The target is ribonuclease VapC from the Bacteroidota/Chlorobiota group, possibly a single domain of the full protein. The binder is a nanobody.

Target sequence: MSVRNVVLDSSAWIEYILDGPNAGEYAKALQAPAERIIVPTVCIFEVYRSIERIVSVKEALAVTMSMQTFTVDILSEGRAREAAMISRTHALSTADAVIYATALAHNADLLTQDADFMKLPSVRYFKRSR

Starting nanobody: EVQLVESGGGLVQPGGSLRLSCAASGYFFRNLVIGWYRQAPGKGREFVAAIDGGGSTKYADSVKGRFTISRDNSKNTVYLQMNSLRAEDTAVYYCAASYFFNAPPPYWGQGTQVTVSS

Modelled complex:
Amino acid sequence: MSVRNVVLDSSAWIEYILDGPNAGEYAKALQAPAERIIVPTVCIFEVYRSIERIVSVKEALAVTMSMQTFTVDILSEGRAREAAMISRTHALSTADAVIYATALAHNADLLTQDADFMKLPSVRYFKRSR
Amino acid sequence: EVQLVESGGGLVQPGGSLRLSCAASGYFFRNLVIGWYRQAPGKGREFVAAIDGGGSTKYADSVKGRFTISRDNSKNTVYLQMNSLRAEDTAVYYCAASYFFNAPPPYWGQGTQVTVSS
Repeated sequence: MSVRNVVLDSSAWIEYILDGPNAGEYAKALQAPAERIIVPTVCIFEVYRSIERIVSVKEALAVTMSMQTFTVDILSEGRAREAAMISRTHALSTADAVIYATALAHNADLLTQDADFMKLPSVRYFKRSR
Repeated sequence: EVQLVESGGGLVQPGGSLRLSCAASGYFFRNLVIGWYRQAPGKGREFVAAIDGGGSTKYADSVKGRFTISRDNSKNTVYLQMNSLRAEDTAVYYCAASYFFNAPPPYWGQGTQVTVSS
């Protein structure tokens, strides 16, 4: 059957970049063809902010520019309305709802370690370790 | 910041061997994809080999079976063992670092010359 697209939520991106306990699982996913890895622009925002705080502006730019090699999904008017409905239906934060809406729009699995997504369809959940 | 320093280049006869080293420093070394690129005179820069933090490797077809990339995280160093060298392997070899296999590397070394000739 067809291979599904992949979306990582922001915490998954940050886990990979900072070499956290689940980084290996995300590294495997990121070996897929670049066009099948979908990056919501809200993830670029959250990764940039996090790496800027932890490391520097220079490194935040470098990593988020590198993320643009994948398929970047800009938050359109339509996606925003879809995300609003998802936020209400599944009690997700604004950012999480945008990310999940993006995964659904691209027929993608959402890879996450955030328990808020655990029971939702098309989610691959990785339990956080200490 | 990430810094990369190459060494091990030189003059070698056809059929010979060289081992290039790339010493890396800075934040993120363990999870960076470290690779080698080369540029021959009058040609564009081409991919040679890369290795990620987990040890997964990728090779250009032109070097497969002759070159081996390896990684020593205790020394923050990536090696390129080049065997069965040919004249067409003559180039400046650059170490480069990327966050992802599929992404152009944002970090580059200064290069080391490899010359395969008499």

The site is mostly helical. It combines nonpolar and aromatic target residues, including Trp13, Tyr16, Ile17, Leu30, Val55, Val63, Met67 and Phe70, with polar ones such as Asp19, Gln31 and Glu59. Numbering runs sequentially along each chain and follows no antibody scheme. All structures and binding effects here are computed, not measured. Each candidate is built from the working design, the best nanobody so far, and compared with it.

The first candidate is Tyr99Phe, in CDR3. The tyrosine lies against target Ala62, Val63 and Ser66 and hydrogen-bonds to Glu59, while its backbone bonds to Tyr16. The way I see it, Tyr99Phe is a predicted gain for binding, and it enters the working design. Phenylalanine gives up the Glu59 bond and keeps the rest. Probably the hydroxyl costs more to strip of water than its bond repays.

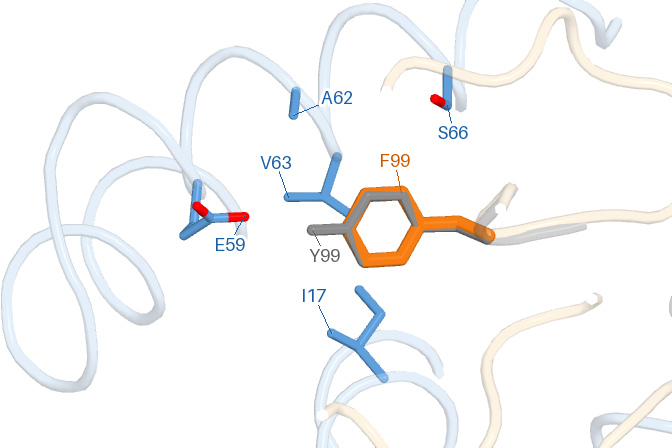
Tyr99Phe, with the old side chain in gray, the new one in orange, and target Ile17, Glu59, Ala62, Val63 and Ser66 in blue. Throughout, dashed lines are the polar contacts of just the one model drawn; some don't hold up in repeat predictions, and the text doesn't count them.

Next is Tyr27Phe + Asn102Gln + Pro104Ser. Tyr27 in CDR1 touches target Val55. In CDR3, Asn102 meets target Ala34 and bonds through its backbone to Thr69, and Pro104 grazes target Ser66 and Thr69. Status of the trio: predicted affinity roughly retained, with the working design unchanged. Phe27 adds target Leu18, Gln102 trades the Thr69 bond for bonds to the target backbone at Leu30 and Ala32, and Ser104 has no lasting contact. These exchanges may simply balance.

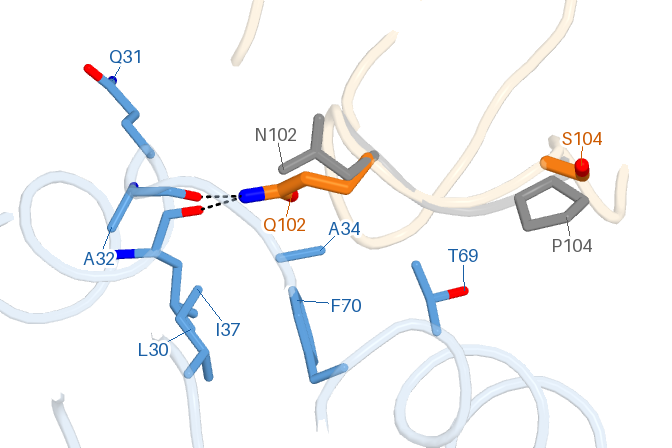
Asn102Gln and Pro104Ser with target Leu30, Ala32, Ala34, Thr69 and Phe70.

Asn31Lys + Ser56Asn + Asn102Val spans all three CDRs. Asn31 bonds to the backbone of target Tyr16 and touches Asp19, Ser56 bonds to target Gln31, and Asn102 meets target Ala34 and Thr69. Computed affinity after these substitutions stands far below that of the working design. Lys31 adds a salt bridge to target Asp19, but Asn56 loses its partner, Val102 lies against target Thr69 and Phe70 without a hydrogen bond, and binder Ala103 loses its packing. The lost contacts plausibly outweigh the new charge pair.

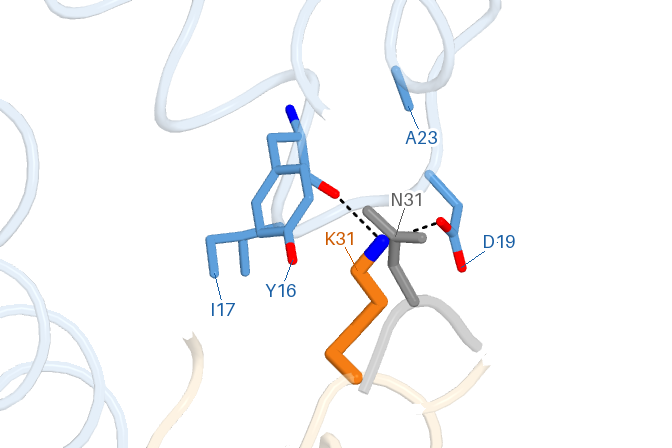
Asn31Lys with target Tyr16, Ile17, Asp19 and Ala23.

In Tyr27Met + Phe100Leu + Pro104Arg, the outgoing Phe100 sits among target Trp13, Tyr16, Leu30, Ser66, Met67 and Phe70. Tyr27 touches target Val55, and Pro104 skims target Ser66 and Thr69. I read this candidate as a large predicted loss for binding. The model cannot place the nanobody reliably, so there are no new contacts to interpret. Removing the ring from its hydrophobic pocket is only a suspected cause.

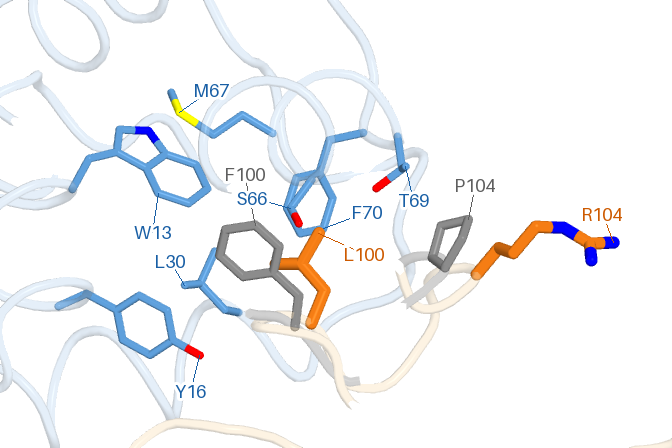
Phe100Leu and Pro104Arg with target Trp13, Tyr16, Leu30, Met67, Thr69 and Phe70.

Arg30Lys + Asn31Ser + Gly54Tyr follows. Arg30 forms a salt bridge with target Asp19, Asn31 contacts target Tyr16 and Asp19, and Gly54 in CDR2 has no regular partner. Status of this set: modelled affinity improved over the working design, and all three substitutions are carried forward. Tyr54 covers target Ala23, Gly24 and Ala27 and hydrogen-bonds to Asp19, which Lys30 still touches without the salt bridge. Ser31 bonds to target Tyr16 and Ile17, and binder Phe101 settles against target Gln31. Small helical residues leave room for a flat ring, so Tyr54 is a likely contributor, though this candidate does not isolate it.

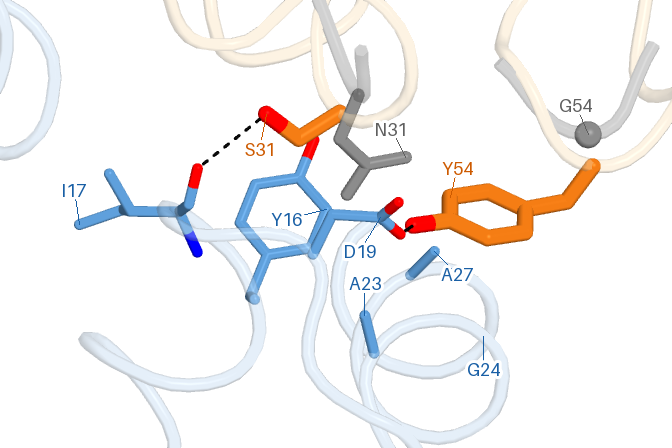
Asn31Ser and Gly54Tyr with target Tyr16, Ile17, Asp19, Ala23, Gly24 and Ala27.

Ser56Asn + Phe100Ile replaces the serine bonded to target Gln31 and the ring in the pocket around target Trp13. Predicted affinity after the pair stands far below that of the working design. Asn56 touches Gln31 without bonding. Ile100 keeps target Trp13, Ser66 and Phe70 but misses Tyr16, Leu30 and Met67, suggesting that a shorter, branched side chain leaves the pocket partly empty.

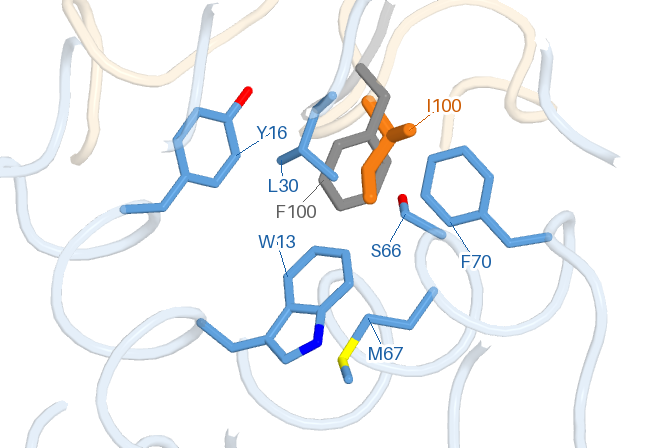
Phe100Ile with target Trp13, Tyr16, Leu30, Ser66, Met67 and Phe70.

In Phe29Ile + Pro106Ala, Phe29 starts with no persistent target contact, and Pro106 only brushes target Ala62 and Ser66. The way I see it, the pair is a computed gain for binding, and both join the working design. Ile29 also stays off the target, and Ala106 just reaches Ser66. The contacts do not explain the gain, though a change in loop shape or flexibility might.

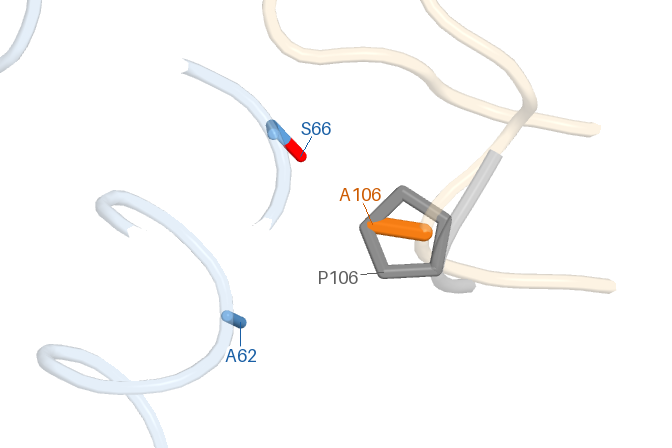
Pro106Ala with target Ala62 and Ser66.

Phe28Ala changes a CDR1 ring that now lies across target Ile17, Leu18, Ile51, Val55, Glu59 and Val63. Status of Phe28Ala: predicted affinity diminished versus the working design. Alanine makes only glancing contact with Ile17 and Leu18. This largely nonpolar patch seems to need more cover than a methyl group provides.

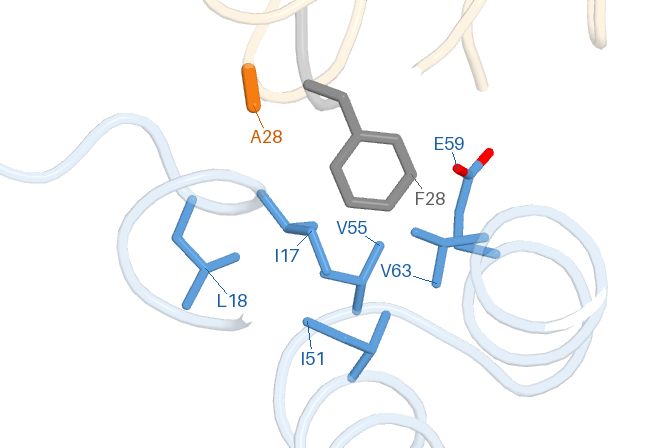
Phe28Ala with target Ile17, Leu18, Ile51, Val55, Glu59 and Val63.

Tyr27His + Phe100Ala + Phe101Leu alters the rings that meet target Val55, the Trp13 pocket and Gln31, respectively. Modelled affinity afterward stands below that of the working design. His27 keeps its contact, while Ala100 and Leu101 hardly reach the target. Lost packing in CDR3 is the likely cause, although the contacts do not explain why this drop is milder than that of the Ile100 candidate.

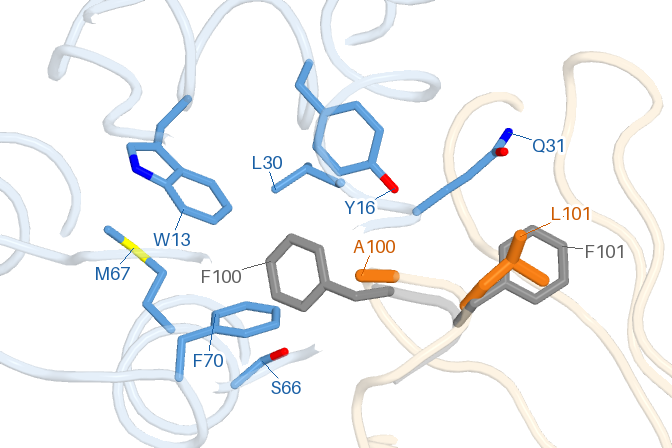
Phe100Ala and Phe101Leu with target Trp13, Tyr16, Leu30, Gln31 and Phe70.

Phe28Tyr + Phe100His exchanges the rings on the target's Ile17 patch and in its Trp13 pocket. As I read it, this is a large predicted loss for binding. Tyr28 retains only target Leu18 and Val55. His100 bonds to target Thr69 and the Ser66 backbone and touches Phe70, leaving the rest of the pocket. More polar rings appear poorly suited to these surfaces, but their shares of the loss cannot be separated.

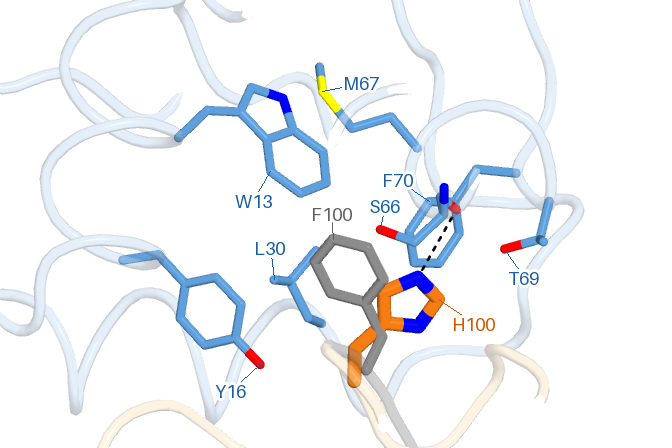
Phe100His with target Trp13, Tyr16, Ser66, Thr69 and Phe70.

Phe101Arg replaces the ring resting against target Gln31. Status of Phe101Arg: computed affinity diminished versus the working design. Arginine only grazes Gln31 and finds no salt bridge. A flat ring probably covers the glutamine better than a flexible, charged chain does.

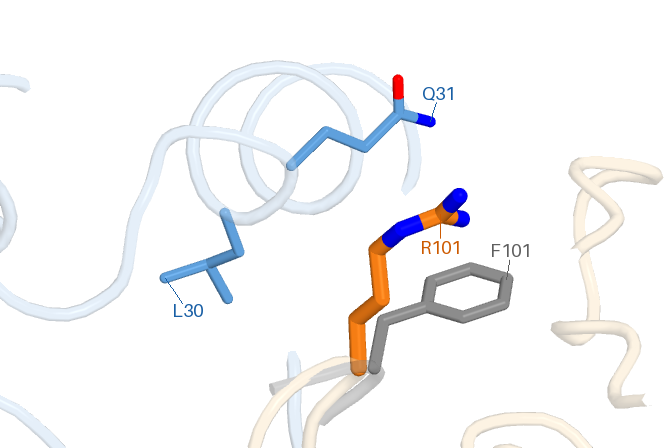
Phe101Arg with target Leu30 and Gln31.

In Ser56His + Asn102Lys, the serine bonds to target Gln31, and the asparagine now bonds to the backbone of target Ala32 and touches Ala34. Predicted affinity after the pair stands about level with that of the working design, which stays as it is. His56 leans on target Ala27 and Gln31, while Lys102 keeps Ala34 and bonds through its backbone to target Thr69. The new contacts seem to compensate for the old.

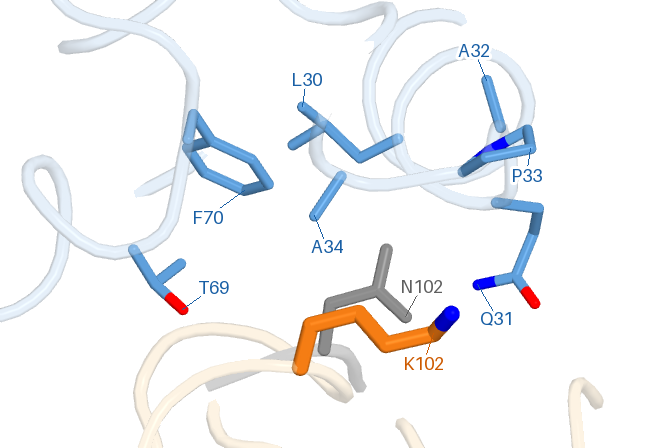
Asn102Lys with target Ala32, Pro33, Ala34, Thr69 and Phe70.

Tyr54Val changes the residue that spans target Ala23, Gly24 and Ala27 and bonds to Asp19. The way I see it, Tyr54Val is a modelled loss for binding. Valine keeps Gly24 and Ala27 but loses Ala23 and the hydrogen bond. This lone substitution supports a contribution from the tyrosine itself, probably through its reach and its hydroxyl.

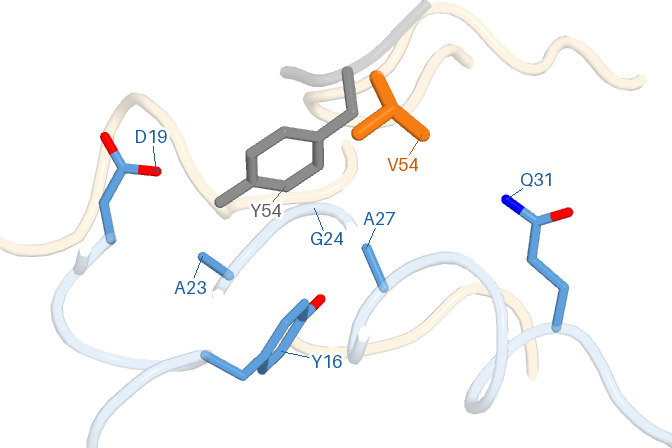
Tyr54Val with target Asp19, Ala23, Gly24 and Ala27.

Asp52Asn + Phe100Tyr involves a CDR2 aspartate in faint contact with target Ala27 and Gln31, and the ring in the Trp13 pocket. Status of the pair: predicted affinity diminished versus the working design. Both new residues keep the old contacts, though binder Asn102 slips off target Ala34. Burying a hydroxyl with no bonding partner could explain the result, but so could removing the aspartate's charge.

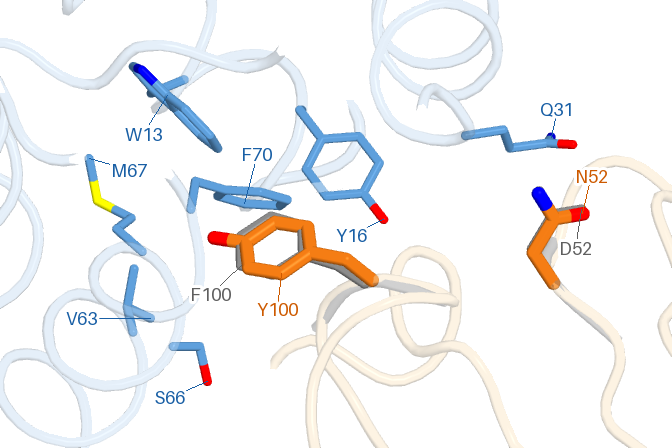
Phe100Tyr and Asp52Asn with target Trp13, Tyr16, Gln31, Met67 and Phe70.

Tyr54Leu + Phe99Leu + Phe100Met replaces the rings beside target Asp19 and Ala23, against Ala62 and Val63, and in the Trp13 pocket. Computed affinity after these substitutions stands far below that of the working design. Leu99 preserves its predecessor's contacts. Leu54 shifts to target Ala27 and Lys28 without the Asp19 bond, and Met100 loses target Tyr16, Leu30 and Met67. Positions 54 and 100 are therefore the likelier sources of the drop.

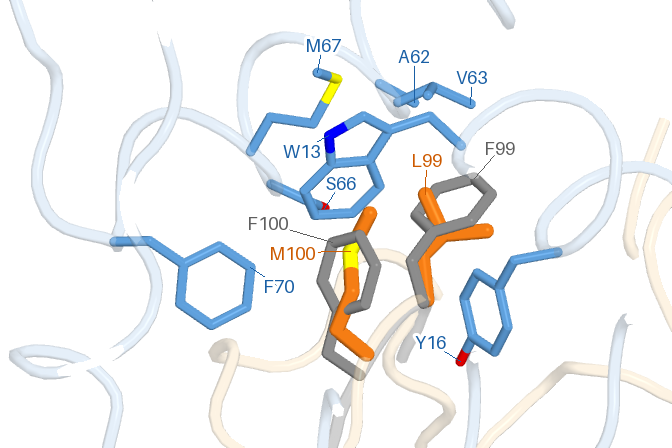
Phe100Met and Phe99Leu with target Trp13, Tyr16, Ala62, Val63, Met67 and Phe70.

In Asn102Tyr + Tyr107Thr, Asn102 starts bonded to the backbone of target Ala32 and touching Ala34, and Tyr107 is bonded to target Glu59. I see this pair as a predicted loss for binding. Tyr102 lies along target Gln31, Pro33 and Ala34 and bonds to the Gln31 backbone, whereas Thr107 makes no sustained contact. The missing Glu59 bond is the simplest explanation, though it is not tested alone.

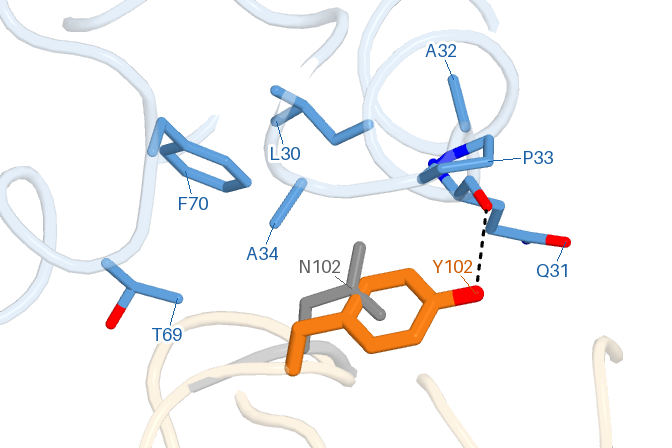
Asn102Tyr with target Gln31, Ala32, Pro33 and Ala34.

The best design overall carries Phe29Ile + Arg30Lys + Asn31Ser + Gly54Tyr + Tyr99Phe + Pro106Ala. It is predicted to bind far better than the starting nanobody, and its interface is modelled with confidence.

Final nanobody: EVQLVESGGGLVQPGGSLRLSCAASGYFIKSLVIGWYRQAPGKGREFVAAIDGYGSTKYADSVKGRFTISRDNSKNTVYLQMNSLRAEDTAVYYCAASFFFNAPPAYWGQGTQVTVSS

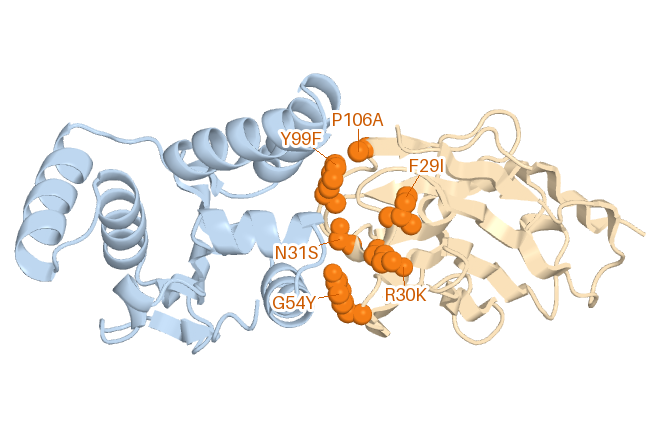
The final complex, with the target in pale blue, the nanobody in pale orange, and side chains that differ from the start as orange spheres.

Against this target, the predictions favor aromatic side chains matched to their surroundings. Binder Phe100 fills the pocket lined by target Trp13, Tyr16, Leu30, Met67 and Phe70, and every candidate replacing it fares worse, though always with other substitutions present. Single substitutions support Phe28 on the target's Ile17 patch, Phe101 against target Gln31, and phenylalanine over tyrosine at binder position 99. At position 54 tyrosine is favored, with its ring over small helical residues and a hydrogen bond to target Asp19.

Around these rings, the favored design hydrogen-bonds through Ser31 to target Tyr16 and Ile17, and through Tyr107 to target Glu59. Binder positions 27, 56, 102 and 104 accept some variation, and Ile29 with Ala106 is favored despite little direct contact. The predictions argue against shrinking the rings at 28, 54 and 100, making those at 28, 99 and 100 more polar, or putting arginine at 101. An added salt bridge or hydrogen bond should not be expected to make up for lost packing.